Substitutions in a nanobody designed against a DNA methyltransferase

The starting design is a nanobody (VHH) that rests all three of its binding loops, the CDRs, on a DNA methyltransferase, covering a helix near the start of the target chain and the surface beside it. All structures and effects described here are expectations from structure prediction, not measurements, and real binding may differ.

Target sequence: MQSFTERVVAIIQQIPPGHVMTYGQVAAEAGNPRGARQVVRVLHSMSKKYDLPWHRIINAQGGISTPENAEEKGNAQRQRLTSEGVQFDDKGRIPLEIYRWHPPL

Starting nanobody: QGQLVESGGGLVQPGGSLRLSCADAGSDFSFLVLAWYRQAPGKERELVARIIADSLTNYADFVKGRFTISRDNAKSTLYLQMNSLKPEDTAMYYCARDRYGSTGDSTYWGQGTRVTVSA

The predicted pose of the binder on its target:
Amino acid sequence: MQSFTERVVAIIQQIPPGHVMTYGQVAAEAGNPRGARQVVRVLHSMSKKYDLPWHRIINAQGGISTPENAEEKGNAQRQRLTSEGVQFDDKGRIPLEIYRWHPPL
Amino acid sequence: QGQLVESGGGLVQPGGSLRLSCADAGSDFSFLVLAWYRQAPGKERELVARIIADSLTNYADFVKGRFTISRDNAKSTLYLQMNSLKPEDTAMYYCARDRYGSTGDSTYWGQGTRVTVSA
């Protein structure tokens, strides 16, 4: 049996280029619908080790991460998504109806 | 990363069953997305089944419920149970690690095990 952390890492590794998931969606697919904050912590601690496509995880409104010291990271996230064909709308958000990935069941 | 070693292939009659195994010597087995691929002579390698997490599996359309992918994280082993085998299932079967990464996508393969289904 996999832990929540193991399931989160595995799910994120399967998000194809040009697609996204929300933090809450990843948490729900990993078996804890209330675990979005835990997904953030997994990304912080494990993205480098597993080369996770962290740029493909966005918030529930279709927005990318914008922590104060992360203007550079937000720019990198936007650049990676744009290079994969993701188009941001006029408000700088990603239309989830177009780009959301749904893992198979 | 460890090596992937497939076993369990062989010769079987149509309608028969085989269980393929794939041992992974790596230490991070439970974090991996794992898959079985196959390649028949003269054809391209194709996905058979993928297990993303314990309950998240993806099967090729041709499987039609005949095969089951599973993993035993305690034994670091991936399995493919193949039932109702048909001659068109004859191929070299490979276990693989699949991922989409931040810096690039990759698939790492084992050496394969041969399955022959003969009338």

Numbering runs sequentially along each chain, not by an antibody scheme. In CDR1, Asp28 lies against target Tyr50, and Phe31 sits among target Glu6, Val9, Met46 and Tyr50. CDR2 covers target Arg7, Ala10, Ile11 and Gln14 along the helix. CDR3 passes target Gln13 and the loop after the helix, and reaches target Asp51 and Arg80. Each trial is compared with the reference, the best design so far, which is initially this one.

Trial 1, p.Asp98Gly + p.Gly104Asn, is computed to be strongly unfavorable. In the reference CDR3, the Asp98 backbone hydrogen-bonds to target Gln14, while Gly104 only grazes target Asp51. The variant cannot be placed reliably on the target. Adding one glycine and removing another may change the loop's preferred shape, but their separate effects are unknown.

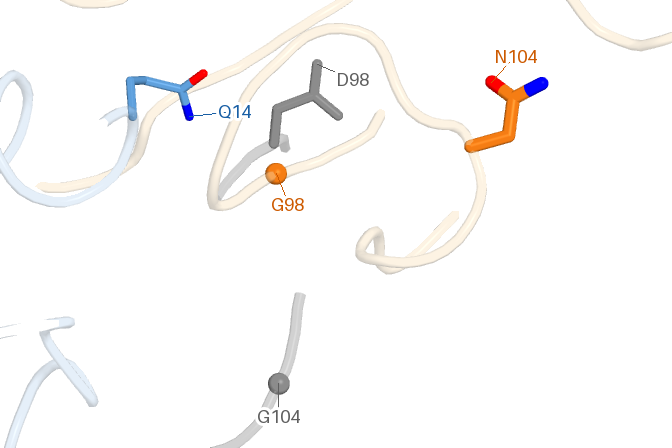
The p.Asp98Gly + p.Gly104Asn substitutions with target Gln14, showing old side chains in gray, new ones in orange and target residues in blue. Only one of the repeated predictions is pictured each time, with dashes for its possible hydrogen bonds; only those that persist from model to model count as bonds in the text.

Trial 2 combines p.Phe31Leu + p.Thr103Val, and the computed effect is strongly unfavorable. No dependable pose emerges. Leucine offers less surface than the Phe31 ring to the patch around target Val9 and Tyr50, and valine lacks the hydroxyl with which CDR3 Thr103 hydrogen-bonds to target Asp51. Either loss could contribute.

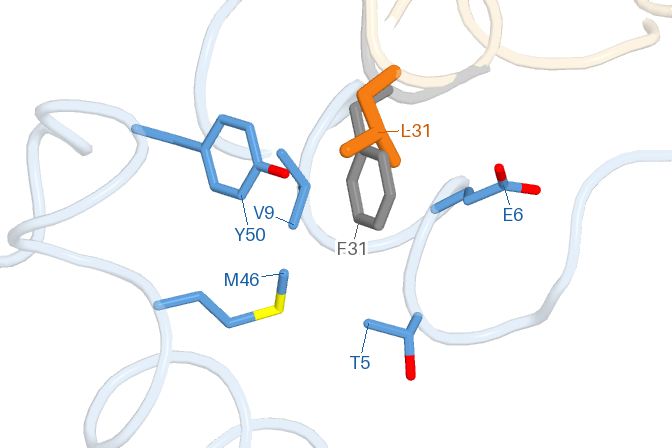
The p.Phe31Leu substitution with target Thr5, Glu6, Val9, Met46 and Tyr50.

In trial 3, p.Tyr100Ser is computed to be unfavorable. Tyr100 in CDR3 forms a backbone-to-backbone hydrogen bond with target Gln13 and lies across target Gln14, Ile15, Pro16 and Pro17. The variant's placement is uncertain, but serine is probably too small to cover this surface, whose proline rings suit an aromatic partner.

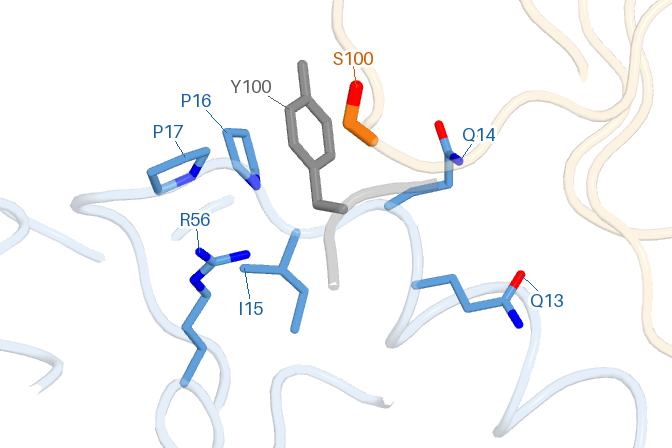
The p.Tyr100Ser substitution with target Gln13 to Pro17 and Arg56.

Trial 4 makes p.Ala53Thr in CDR2, which is computed to be favorable. Alanine touches only target Arg7, whereas threonine also reaches target Ile11, and this extra nonpolar packing plausibly explains the gain. In CDR3, Ser102 gains a hydrogen bond to target Asp51, while Thr103 loses its hydrogen bonds and packing there. The Thr53 design becomes the reference.

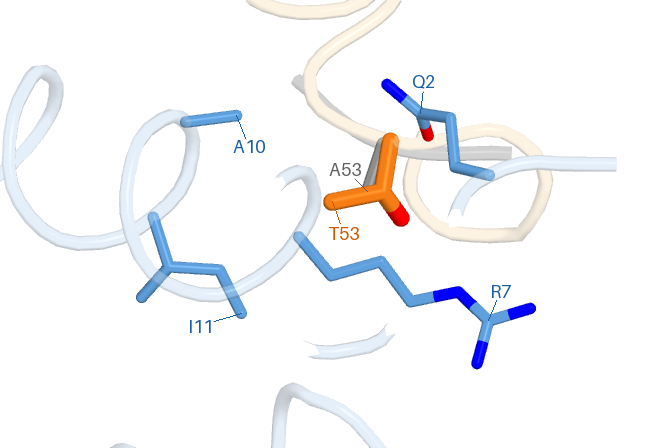
The p.Ala53Thr substitution with target Gln2, Arg7, Ala10 and Ile11.

For trial 5, p.Tyr100Leu, the computed outcome is unfavorable. Leucine only brushes target Gln13 and Gln14, losing tyrosine's backbone hydrogen bond and proline contacts. Binder Ser102 loses its backbone bond and packing with target Asp51, although binder Thr103 gains a hydrogen bond to it. Hydrophobicity alone seems unable to replace the broad, flat ring.

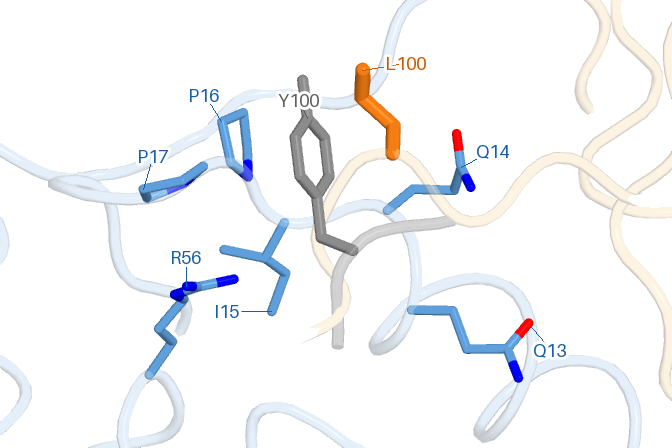
The p.Tyr100Leu substitution with target Gln13 to Pro17 and Arg56.

Trial 6, p.Val33Thr + p.Thr53Ala, is computed to be strongly unfavorable. Val33 in CDR1 rests against target Ala10 and Gln14; threonine keeps the Gln14 contact and hydrogen-bonds to the Ala10 backbone. Returning binder position 53 to alanine gives up its contact with target Ile11, and a salt bridge between binder Asp28 and target Lys49 also disappears. Undoing the earlier gain probably accounts for part of the cost, and the new hydrogen bond does not compensate.

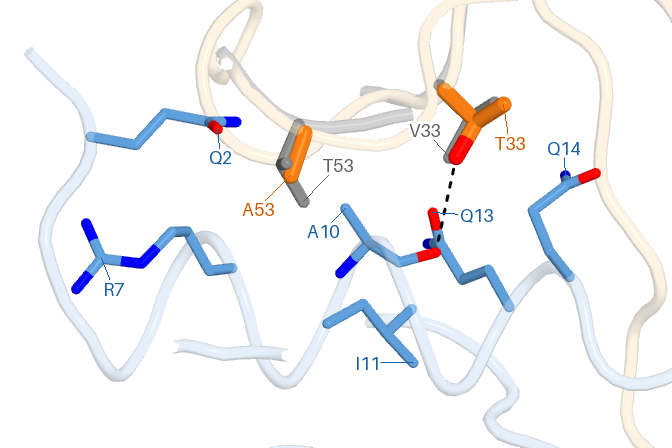
The p.Val33Thr + p.Thr53Ala substitutions with target Gln2, Arg7, Ala10, Ile11, Gln13 and Gln14.

Trial 7 pairs p.Phe31Arg + p.Arg99His, with a strongly unfavorable computed result. In the reference, CDR3 Arg99 lies along target Gln13 and hydrogen-bonds to the backbone of target Tyr50. The variant has no trustworthy pose. Histidine may be too short for that bond, and arginine at binder position 31 would bring a charge into a largely nonpolar patch, but neither can be blamed alone.

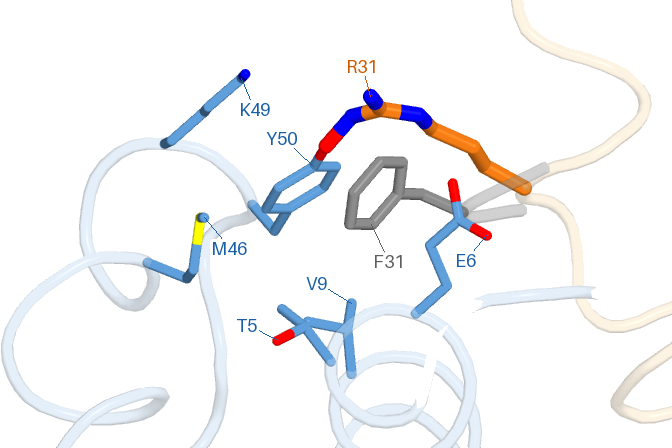
The p.Phe31Arg substitution with target Thr5, Glu6, Val9, Met46, Lys49 and Tyr50.

In trial 8, p.Asp28Phe is computed to be strongly unfavorable. Binder Asp28 makes a salt bridge with target Lys49 and a hydrogen bond with target Tyr50. Phenylalanine leans on both but can form neither bond. New hydrogen bonds from the binder's Phe31 backbone to target Gln13, and from its Thr103 to target Asp51, do not make up the difference. This edge of the site appears to prefer a small polar partner.

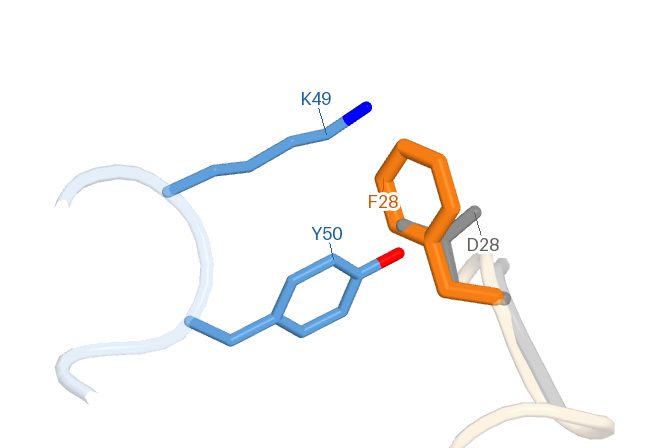
The p.Asp28Phe substitution with target Lys49 and Tyr50.

Trial 9 introduces p.Val33Trp + p.Ser102Leu and is computed to be strongly unfavorable. The complex cannot be modelled with confidence. Tryptophan may crowd target Ala10 and Gln14, where valine fits. Binder Ser102 bonds to target Asp51 and Arg80 through its backbone and to Asp51 through its hydroxyl, which leucine lacks. The two effects cannot be separated.

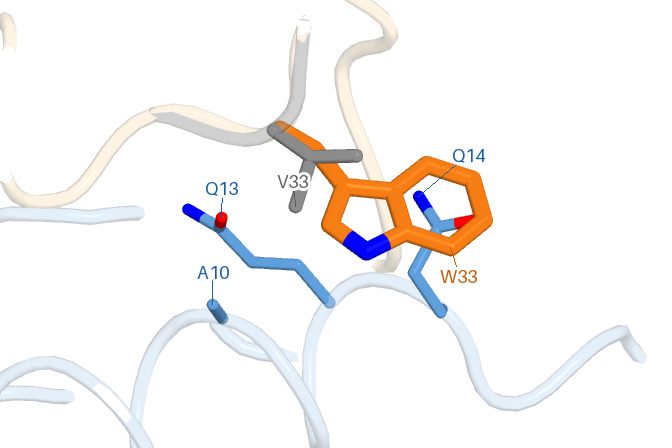
The p.Val33Trp substitution, laid onto the earlier design's pose, with target Ala10, Gln13 and Gln14.

With p.Tyr100Asp, trial 10 is computed to be unfavorable. Aspartate scarcely reaches target Gln13 and Gln14 and misses the prolines. Binder Arg99 comes away from target Gln13, and binder Ser102 loses both hydrogen bonds to target Asp51. A short, charged side chain seems a poor match for the surface tyrosine covers.

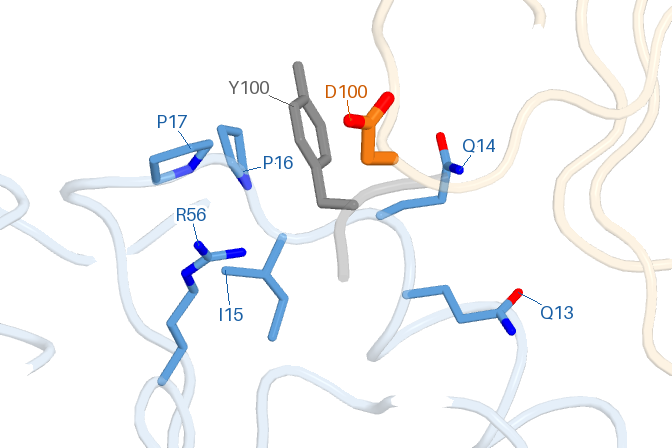
The p.Tyr100Asp substitution with target Gln13 to Pro17 and Arg56.

Trial 11 makes p.Asp54Ser in CDR2, and the computed effect is unfavorable. Asp54 has two hydrogen bonds with target Gln2 and a salt bridge with target Arg7, whereas serine only skims Gln2. Binder Phe31 also loses touch with target Met46. Removing the negative charge beside the arginine is a likely part of the cost.

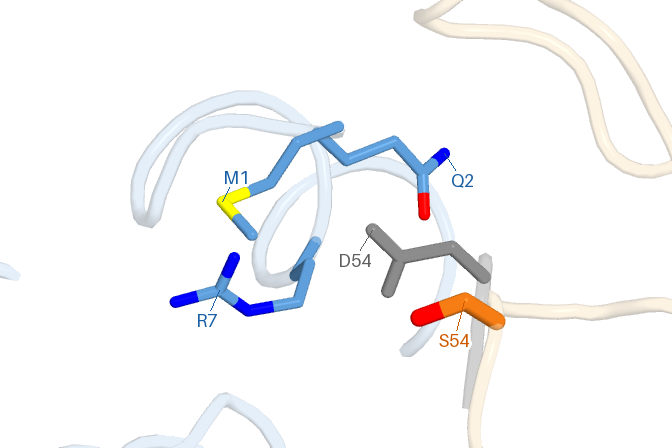
The p.Asp54Ser substitution with target Met1, Gln2 and Arg7.

In trial 12, p.Arg99Tyr is computed to be unfavorable. Tyrosine keeps the packing against target Gln13 but not the hydrogen bond to the target Tyr50 backbone, which arginine's long, flexible side chain is presumably better shaped to supply. Binder Asp28 also loses its salt bridge to target Lys49, and binder Ser102 its packing against target Asp51.

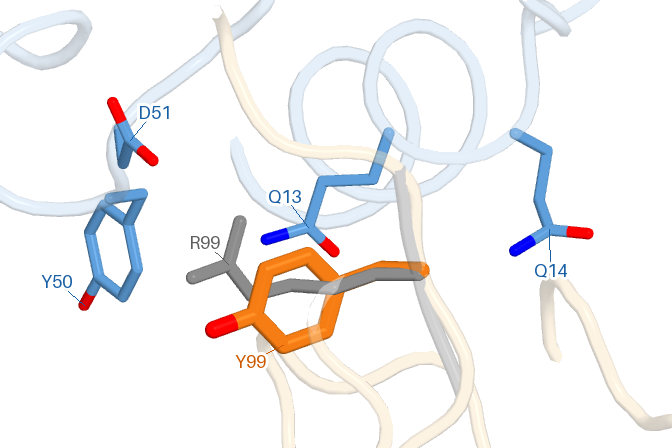
The p.Arg99Tyr substitution with target Gln13, Gln14, Tyr50 and Asp51.

Trial 13 applies p.Tyr100Ser to the reference that now carries Thr53, and it is again computed to be unfavorable. This time there is a pose to inspect. Serine keeps the backbone hydrogen bond to target Gln13 but none of the packing from Gln14 to Pro17. Binder Arg99 and Ser102 lose the same contacts as with aspartate, suggesting that the tyrosine ring both covers the target and steadies the rest of CDR3.

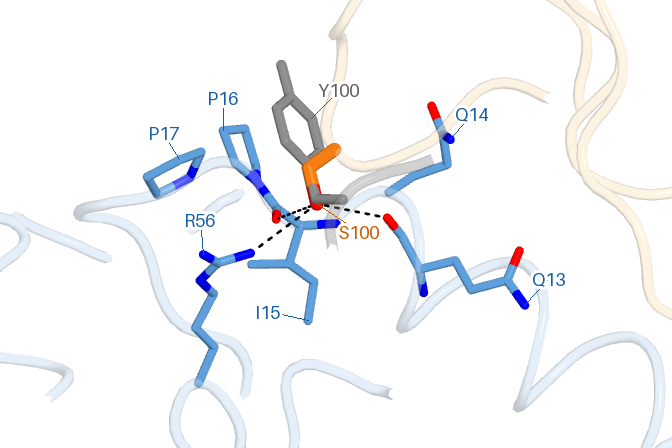
The p.Tyr100Ser substitution beside target Gln13 to Pro17 and Arg56.

For trial 14, p.Phe31Trp + p.Arg50Gln, the computed outcome is strongly unfavorable. No reliable placement is found. Tryptophan may be too large for the space binder Phe31 occupies, and glutamine may fall short of the hydrogen bond that CDR2 Arg50 makes to target Gln14. The pair does not show whether tryptophan alone is tolerated.

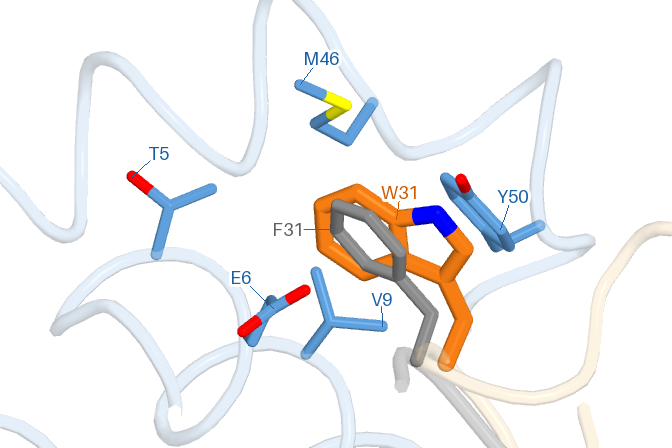
The p.Phe31Trp substitution with target Thr5, Glu6, Val9, Met46 and Tyr50.

Trial 15, p.Val33Ala + p.Thr103Ser, is computed to be favorable. Binder Ala33 keeps the contact with target Gln14 but no longer reaches Ala10. Where binder Thr103 hardly meets target Asp51 and Arg80, Ser103 hydrogen-bonds to Asp51 through both backbone and side chain. Elsewhere the binder loses the Asp28 salt bridge to target Lys49, the Ser30 hydrogen bond to target Glu6 and the Asp54 hydrogen bond to the target Gln2 backbone. The smaller side chains may let CDR3 settle against target Asp51, though the mixed contact changes do not fully explain the gain and neither substitution is isolated. Both are carried into the new reference.

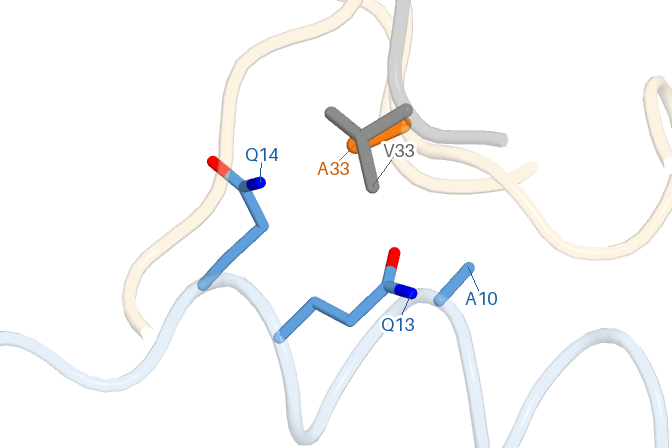
The p.Val33Ala substitution with target Ala10, Gln13 and Gln14.

In trial 16, p.Phe31Gly is computed to be strongly unfavorable. Glycine removes the ring that sits against target Glu6, Val9 and Tyr50, and the variant has no dependable pose. This single substitution shows that the prediction depends on binder Phe31, probably for its packing, although glycine may also loosen CDR1.

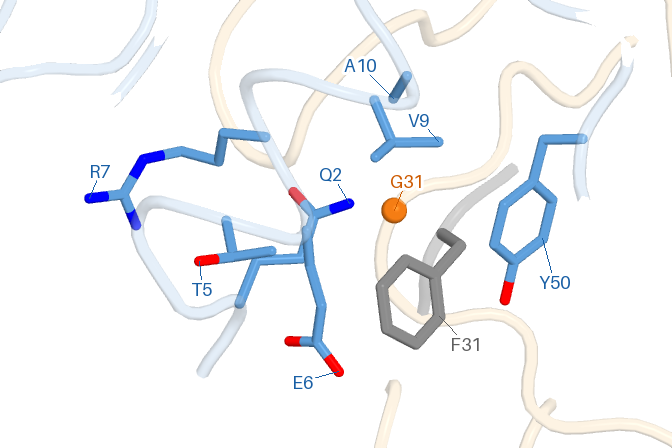
The p.Phe31Gly substitution, laid onto the earlier design's pose, with target residues including Glu6, Val9 and Tyr50.

The best design overall comes from trial 15 and differs from the start by p.Val33Ala + p.Ala53Thr + p.Thr103Ser. Together these are computed to be strongly favorable, and the interface is predicted with confidence.

Final nanobody: QGQLVESGGGLVQPGGSLRLSCADAGSDFSFLALAWYRQAPGKERELVARIITDSLTNYADFVKGRFTISRDNAKSTLYLQMNSLKPEDTAMYYCARDRYGSSGDSTYWGQGTRVTVSA

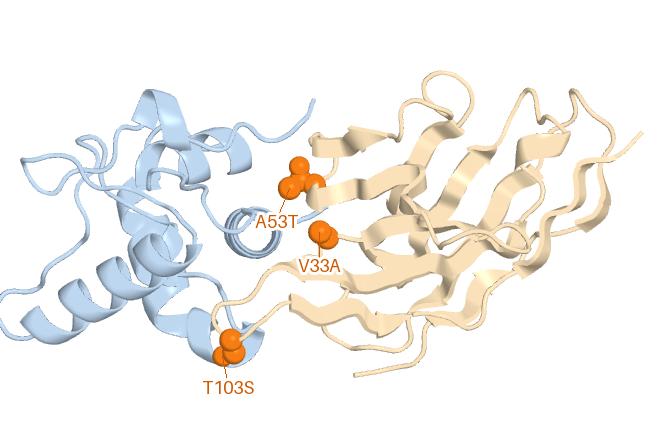
The whole final complex, with the target in pale blue, the binder in pale orange and the side chains that differ from the start as orange spheres.

Against this target, the predictions favor a binder with two aromatic anchors: Phe31 against target Glu6, Val9 and Tyr50, and Tyr100 across target Gln14 to Pro17. Around them they favor polar binder residues, with Asp28 beside target Lys49 and Tyr50, and Arg99 reaching the target Tyr50 backbone. Aspartate is also preferred to serine at binder position 54, although its contacts are not retained in the final model. Small side chains suit the other changed positions: Thr53 against target Arg7 and Ile11, and Ala33 together with Ser103, which joins Ser102 in hydrogen bonding to target Asp51.

The predictions disfavor removing either aromatic ring or placing phenylalanine at binder position 28 or tyrosine at 99. On the weaker evidence of paired substitutions, they also argue against adding bulk at binder positions 33 and 102 and against moving glycines within CDR3.